Our target is an anti-sigma factor antagonist from the bacterial family Pseudonocardiaceae. The site spans helices and loops, mixing nonpolar patches with charged side chains, and we approach it with a 70-residue minibinder.

Here is the target: MDRPGVIRPANDRPRASRLSVDTREVDGAVVVEVTGEVDLDTAPRLREAIAVALAETAGGRCVLDLTTVGHLDSAGLTALVDATREAAAQQARLRIVVDANRPVIRPIEITGLNQVLHLYESVDEALDESATS

And the starting binder: PTIELDDNEYLLMAEDGLFVVVRYEPGPPPQIIYIIIDPKGKVYEFKDILEFISKDREFEEEKKYKRKNQ

This is the structural model for those sequences.
């Protein structure tokens, strides 16, 4: 007889990851959707995912969707700035979608990094802007 | 160590004695000062965001190295 009661949702995420990254192609653009926490432990995975996406973009649009990120600290901010600079070095523009996501918007605004990062309210908005502007 | 923040200062991170703070200074033009305080109490101040990012990354790498070697 199965014991009723405590069924906790299994965390079925791939091994030891508090960060989930899903990459897809939309109209010749690469969209990297990030879910979870960006901090000291997970920032390297975010950096790698962005680097792969930039290489796959081949001069097209690369969009980083942070609308489902729940935590962003200084290590995460540093990763975003580094990735933005890496994109610029490849003559690309990393388009970062934040929408009304307070855990991401607040640290960006407090640091003034909105002057460095290319922020968008939605993936659709980021996809509408041409790769050259 | 503990830190005192003025009304124009904001704490971005506090972990293992490492503090990252932003200070808004008035003036024409207004300026943002980026501040890192290491566990030994040494203070690093930056007016250039790229210099701040470079130094902050050094502390990120040091923490990653220490965790990996425990």
């Amino acid at each position: 007889m199965d014991r009723p009661g405590v069924i906790r949702p299994a965390n079925d995420r791939p091994r030891a990851s508090r960060l989930s990254v899903d990459t897809r192609e939309v109209d010749g653009a690469v969209v990297v959707e990030v879910t979870g926490e960006v901090d000291l432990d997970t920032a390297p995975r975010l950096r790698e995912a962005i680097a792969v996406a930039l290489a796959e973009t081949a001069g097209g649009r690369c969009v980083l969707d942070l609308t489902t990120v729940g935590h962003l600290d200084s290590a995460g901010l540093t990763a975003l700035v580094d990735a933005t600079r890496e994109a610029a070095a490849q003559q690309a523009r990393l388009r970062i979608v934040v929408d009304a996501n307070r855990p991401v918007i607040r640290p960006i605004e407090i640091t003034g990094l909105n002057q460095v990062l290319h922020l968008y309210e939605s993936v659709d908005e980021a996809l509408d802007e041409s790769a050259t502007s | 160590p503990t830190i005192e923040l003025d009304d124009n200062e904001y704490l971005l991170m506090a972990e293992d004695g490492l503090f990252v703070v932003v200070r808004y200074e008035p003036g024409p033009p207004p300026q943002i000062i980026y501040i890192i305080i290491d566990p030994k109490g040494k203070v690093y101040e930056f007016k250039d965001i790229l210099e701040f990012i470079s130094k902050d990354r050094e502390f990120e790498e040091e923490k990653k190295y220490k965790r990996k070697n425990q």

The binder's strands lie against target Ser74, Ile110 and Thr111. Its helix runs from target Leu113, past Thr78 and Asp82, to Leu40 and Asp41.

All structures and effects on binding here come from computer prediction, not from experiment. We compare each variant with the parent, the best design so far, which is replaced only when predicted affinity rises.

## Position 60

We begin by changing binder glutamate 60 to aspartate. The glutamate rests against target Leu40 and forms a salt bridge with Arg47.

Predicted affinity is lower, and the binder can no longer be placed reliably. Since the charge is unchanged, the shorter reach is the likely cause.

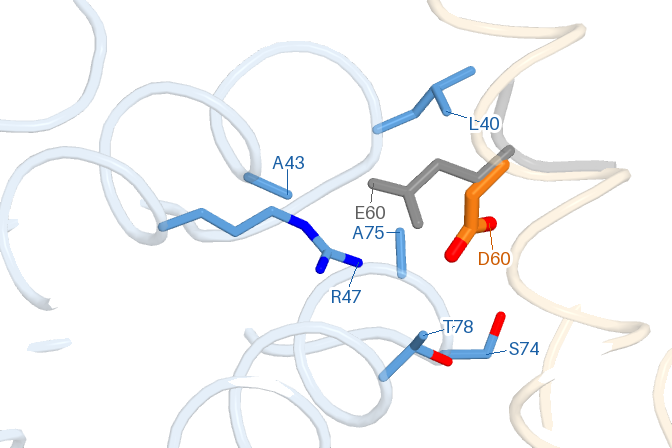
Glutamate 60 to aspartate, overlaid on the parent's pose, with the old side chain gray, the new one orange, and target residues such as Leu40 and Arg47 blue. Dashes in these pictures mark polar contacts in a single prediction; the text follows the consensus of the predictions, so the two can differ.

## Position 12

Next we change leucine 12 to histidine. This leucine, in the binder's first strand, sits against target Ile110 and Thr111.

The variant has lower predicted affinity. Its placement is uncertain, but a polar ring probably matches these carbon-rich side chains less well than leucine does.

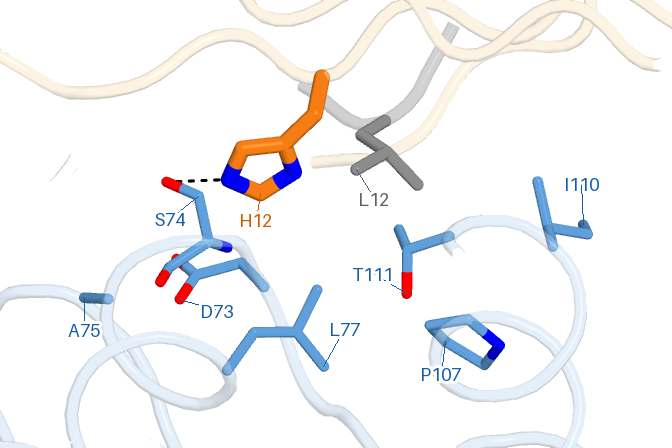
Leucine 12 to histidine, near target Ser74, Ile110 and Thr111.

## Positions 57 and 67

In the binder's helix, we change arginine 57 to histidine and arginine 67 to lysine. Arg57 pairs with target Asp82, close to the target's positive Arg47, while Arg67 pairs with target Asp41.

Together they lower predicted affinity, and no dependable pose emerges. Histidine is mostly neutral and lysine has less reach, so either salt bridge could suffer.

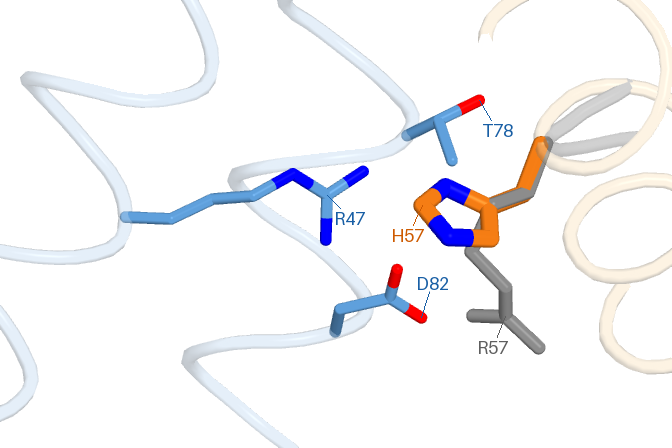
Arginine 57 to histidine on the parent's pose, with target Arg47, Thr78 and Asp82.

## Position 64

Now take lysine 64 to leucine, in the same helix. The lysine only grazes target Pro44.

Predicted affinity is higher. The leucine settles against target Leu40, probably covering nonpolar surface that the lysine leaves exposed. We carry Leu64 forward.

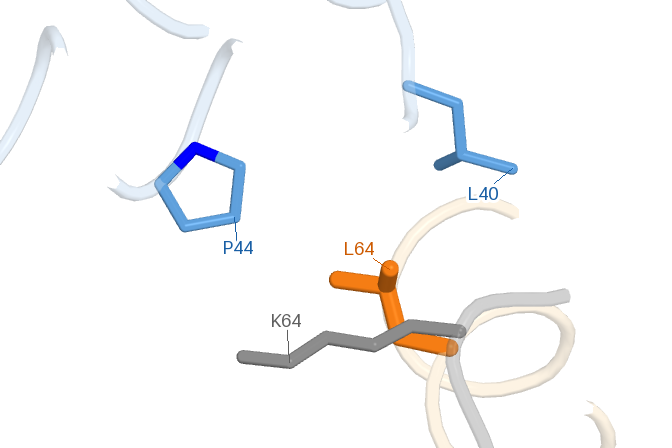
Lysine 64 to leucine, beside target Leu40 and Pro44.

## Positions 49 and 67

This variant changes isoleucine 49 to aspartate and arginine 67 to isoleucine. In the parent, Ile49 contacts target Leu113 and Val116, and Arg67 touches target Leu40 while pairing with Asp41.

Predicted affinity is far lower, with no reliable pose. A charge against a nonpolar patch and the removal of a salt bridge could both contribute.

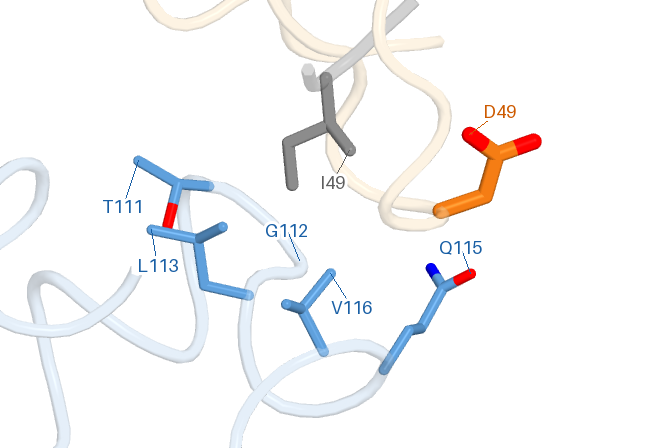
Isoleucine 49 to aspartate on the parent's pose, facing target Leu113 and Val116.

## Position 12 again

Consider leucine 12 to tryptophan. In this parent, the leucine nestles among target Pro107, Ile110 and Thr111.

We get much lower predicted affinity, and the binder's position becomes doubtful. Tryptophan is hydrophobic too, so its bulk is the likelier problem.

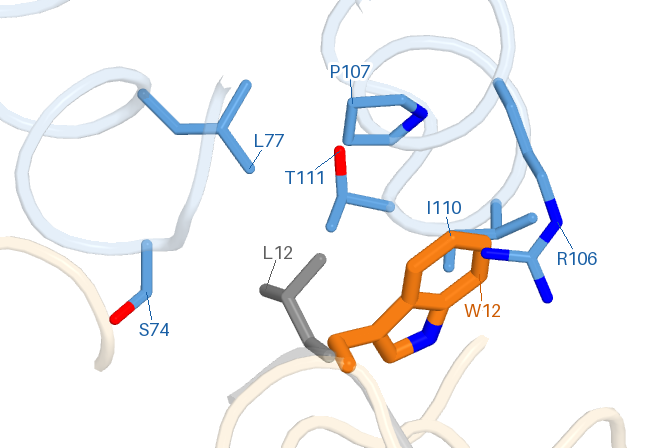
Leucine 12 to tryptophan on the parent's pose, among target Pro107, Ile110 and Thr111.

## Position 67

Here we change only arginine 67 to phenylalanine, replacing the side chain that meets target Leu40 and Asp41.

Predicted affinity comes out lower. The ring makes no lasting contact with the target, so it apparently gives up the salt bridge for nothing in return.

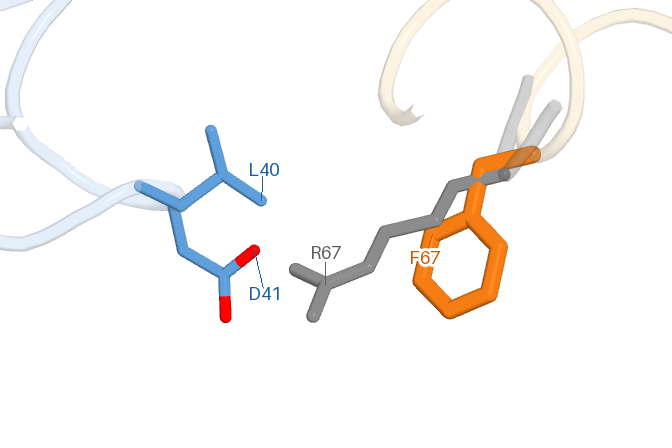
Arginine 67 to phenylalanine, with target Leu40 and Asp41.

## Position 64 again

Next comes leucine 64 to isoleucine, where the binder's helix leans on target Leu40.

Although the two are isomers, predicted affinity is far lower. There is no trustworthy pose to explain why. Isoleucine branches closer to the backbone, which may suit both the helix and the contact less well.

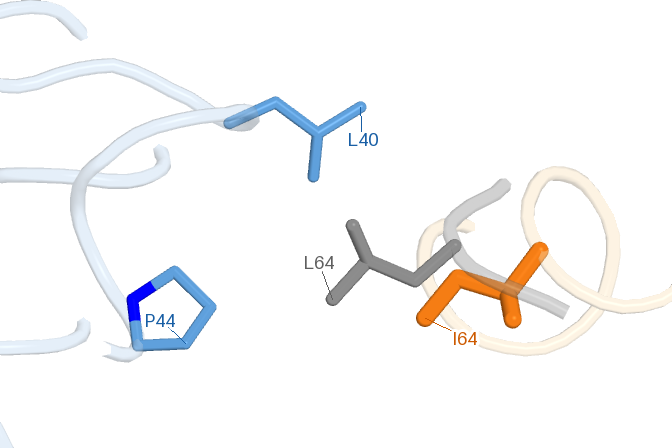
Leucine 64 to isoleucine, near target Leu40 and Pro44.

## Position 49

We now change isoleucine 49 to glutamate, at the contact with target Leu113 and Val116.

The result is much lower predicted affinity and an unresolved binding mode. As suspected with aspartate, this nonpolar patch seems unable to repay the cost of pulling a carboxylate out of water.

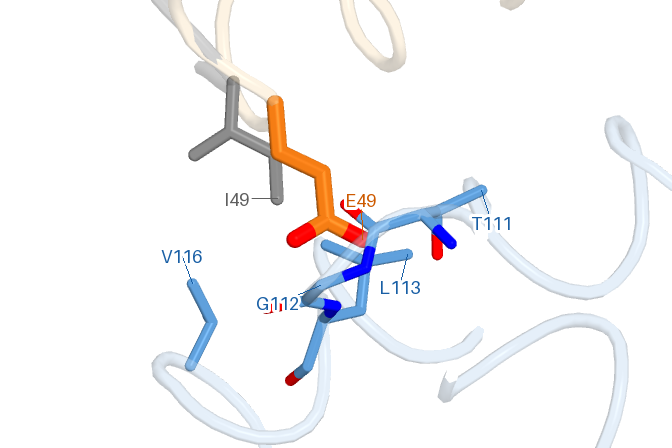
Isoleucine 49 to glutamate on the parent's pose, beside target Leu113 and Val116.

## Positions 49 and 54

This variant combines isoleucine 49 to valine with serine 54 to aspartate. Ile49 touches target Leu113 and Val116, while Ser54 has no consistent partner on the target.

The pair gives higher predicted affinity. Val49 retains the contact with target Leu113, and Asp54 forms a salt bridge with target Arg85. That bridge is a plausible reason, though neither change is tested alone. Both enter the parent.

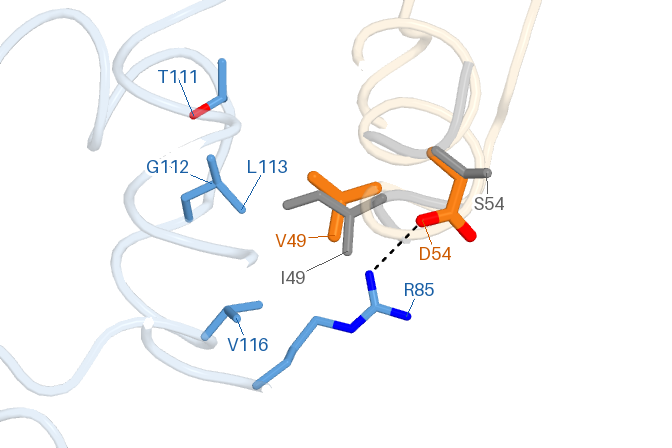
Isoleucine 49 to valine and serine 54 to aspartate, with target Arg85, Leu113 and Val116.

## Back to position 12

Now we change leucine 12 to arginine, amid target Pro107, Ile110 and Thr111.

Predicted affinity is far lower, and the complex is poorly defined. Taken with histidine and tryptophan, this suggests a space suited to a nonpolar side chain of moderate size.

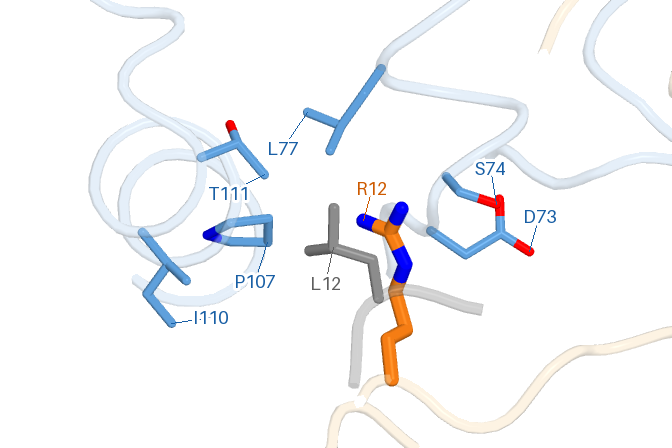
Leucine 12 to arginine, with target Asp73, Pro107, Ile110 and Thr111.

## Positions 54 and 56

We change aspartate 54 to histidine and aspartate 56 to glycine. Asp54 pairs with target Arg85, and Asp56 hydrogen-bonds to target Ser74 and Thr78.

This leaves predicted affinity much lower. His54 merely brushes target Asp82, Gly56 holds no contact, and binder Glu60 leaves target Ala75. The lost polar bonds probably matter, and glycine may also loosen the helix.

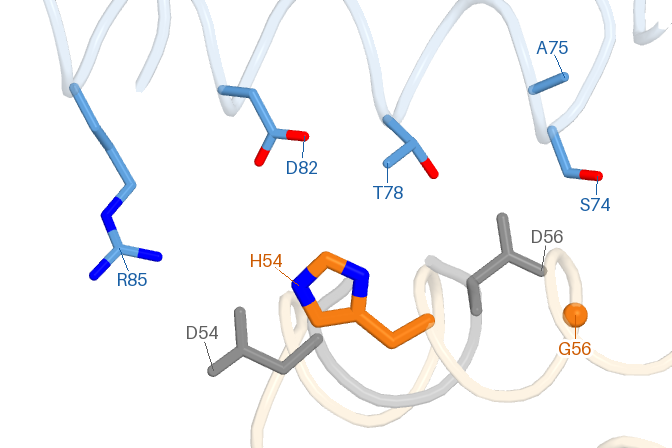
Aspartate 54 to histidine and aspartate 56 to glycine, near target Ser74, Thr78, Asp82 and Arg85.

## Positions 53 and 67

Next are isoleucine 53 to leucine and arginine 67 to lysine. Ile53 lies against target Thr78 and Val81, and Arg67 engages target Leu40 and Asp41.

Predicted affinity is far lower. Leu53 keeps those neighbors and adds target Leu113, but Lys67 hardly reaches Asp41. Binder Leu12, Tyr24 and Asp54 also lose interactions with target Thr111, Ile110 and Arg85, respectively, suggesting a wider shift of the interface.

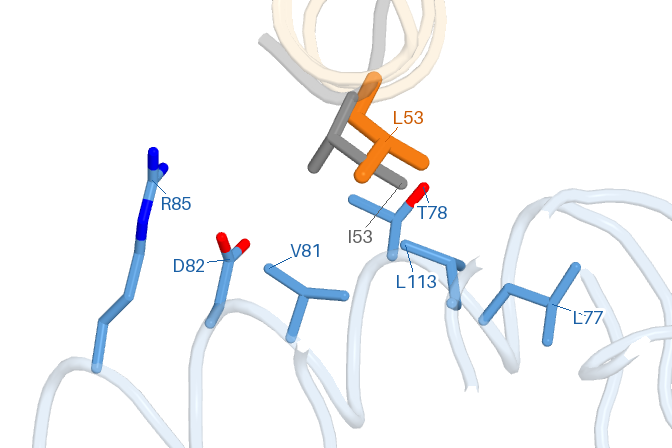
Isoleucine 53 to leucine, among target Thr78, Val81 and Leu113.

## Position 53

What about isoleucine 53 to leucine alone, at the same contact with target Thr78 and Val81?

Predicted affinity is lower. Leucine touches the same residues, so the contacts offer no explanation, though shape may matter. The larger drop in the previous variant suggests that Lys67 adds a cost there.

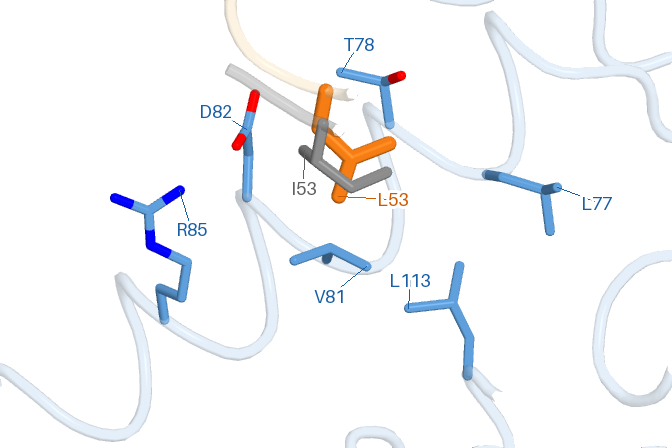
Isoleucine 53 to leucine, with target Leu77, Thr78 and Val81.

## Position 34

In the binder's third strand, we change tyrosine 34 to glutamine. The tyrosine rests on target Thr111 and hydrogen-bonds to its backbone.

This variant's predicted affinity is much lower, and its pose is uncertain. Glutamine can form hydrogen bonds too, but probably lacks the reach and flat surface needed here.

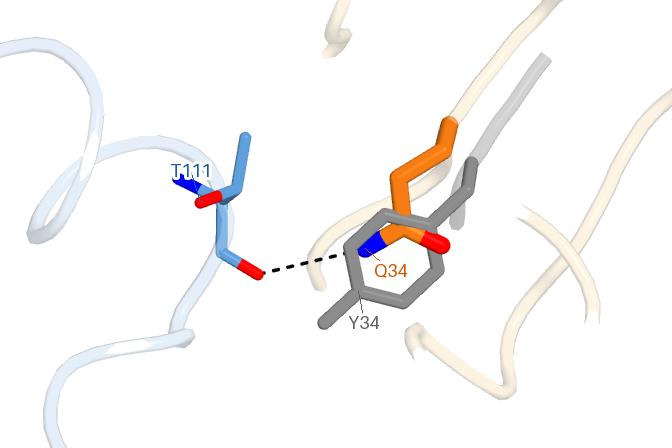
Tyrosine 34 to glutamine, beside target Thr111.

## Position 24

In the second strand, we change tyrosine 24 to histidine. This tyrosine lies against target Ile110 and hydrogen-bonds to its backbone.

Predicted affinity is higher, and histidine preserves both interactions. Binder Tyr10 gains contact with target Ile110, as do Leu12 and Met13 with target Ser74, while Glu60 leaves target Ala75. The smaller ring may let the strands settle closer. We keep His24.

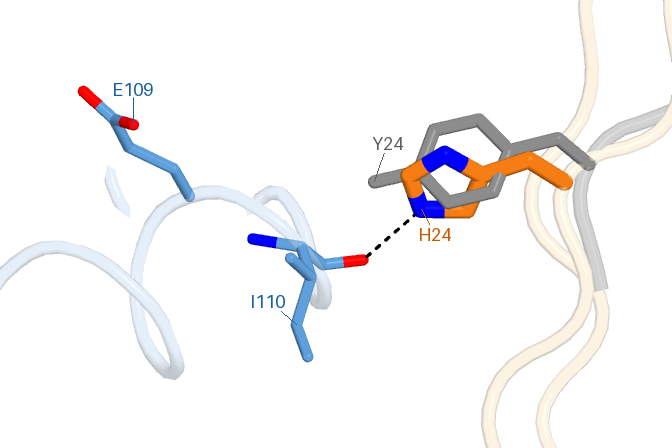
Tyrosine 24 to histidine, near target Glu109 and Ile110.

## Position 63

Back in the helix, we change lysine 63 to valine. The lysine lies alongside target Leu40.

We get higher predicted affinity, and Val63 stays. It still touches Leu40, now joined by binder Glu15, which moves away from the like charge of target Asp41. Binder Leu12 gains a backbone-to-backbone hydrogen bond with target Ser74, though Met13 loses that neighbor. Binder Glu60 trades its salt bridge with target Arg47 for a hydrogen bond to the Ala75 backbone. A compact, uncharged side chain plausibly allows a closer fit around Leu40.

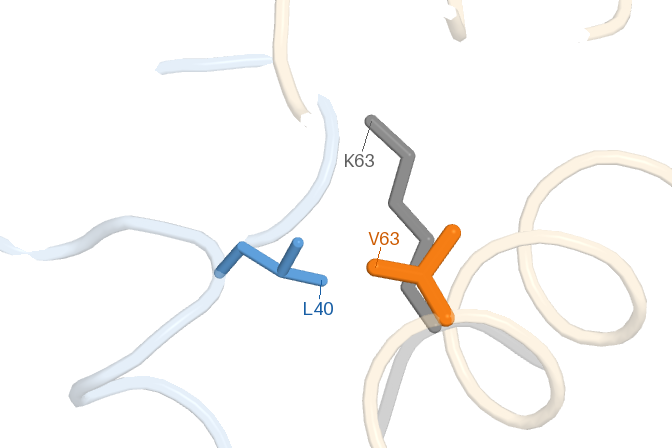
Lysine 63 to valine, beside target Leu40.

## What the predictions favor

The best design carries His24, Val49, Asp54, Val63 and Leu64, and its predicted affinity is far higher than that of the starting binder. Its interface is modelled with confidence.

Here is its sequence: PTIELDDNEYLLMAEDGLFVVVRHEPGPPPQIIYIIIDPKGKVYEFKDVLEFIDKDREFEEEVLYKRKNQ

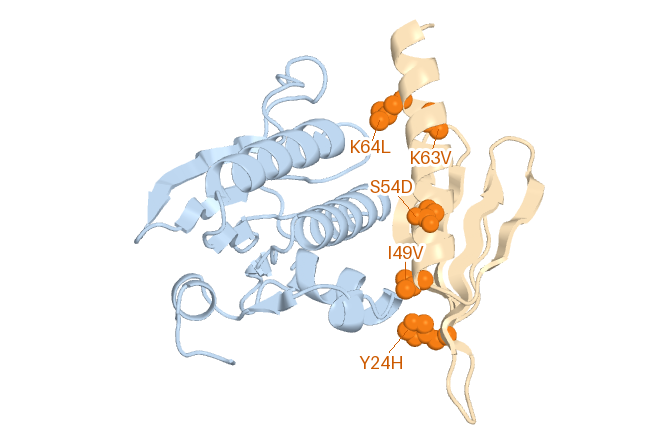
The final complex, with the target pale blue, the binder pale orange, and side chains that differ from the start as orange spheres.

On the binder's strands, the predictions favor leucine at 12 against target Ile110 and Thr111. Alongside it go rings that can hydrogen-bond to those residues' backbone: histidine at 24 and tyrosine at 34.

Along the helix, they favor nonpolar side chains of particular shapes: valine or isoleucine at 49 for target Leu113, isoleucine at 53 for Thr78 and Val81, and valine at 63 with leucine at 64 for Leu40. Binder Asp54, Arg57 and Arg67 meet the opposite charges of target Arg85, Asp82 and Asp41, while binder Asp56 and Glu60 supply hydrogen bonds. The evidence for 54, 56 and 57 comes only from paired changes.

They disfavor acids at 49, bulky or polar residues at 12, glutamine at 34, a shorter acid at 60, and replacing Arg67. Even swapping leucine and isoleucine, away from Ile53 or Leu64, lowers predicted affinity.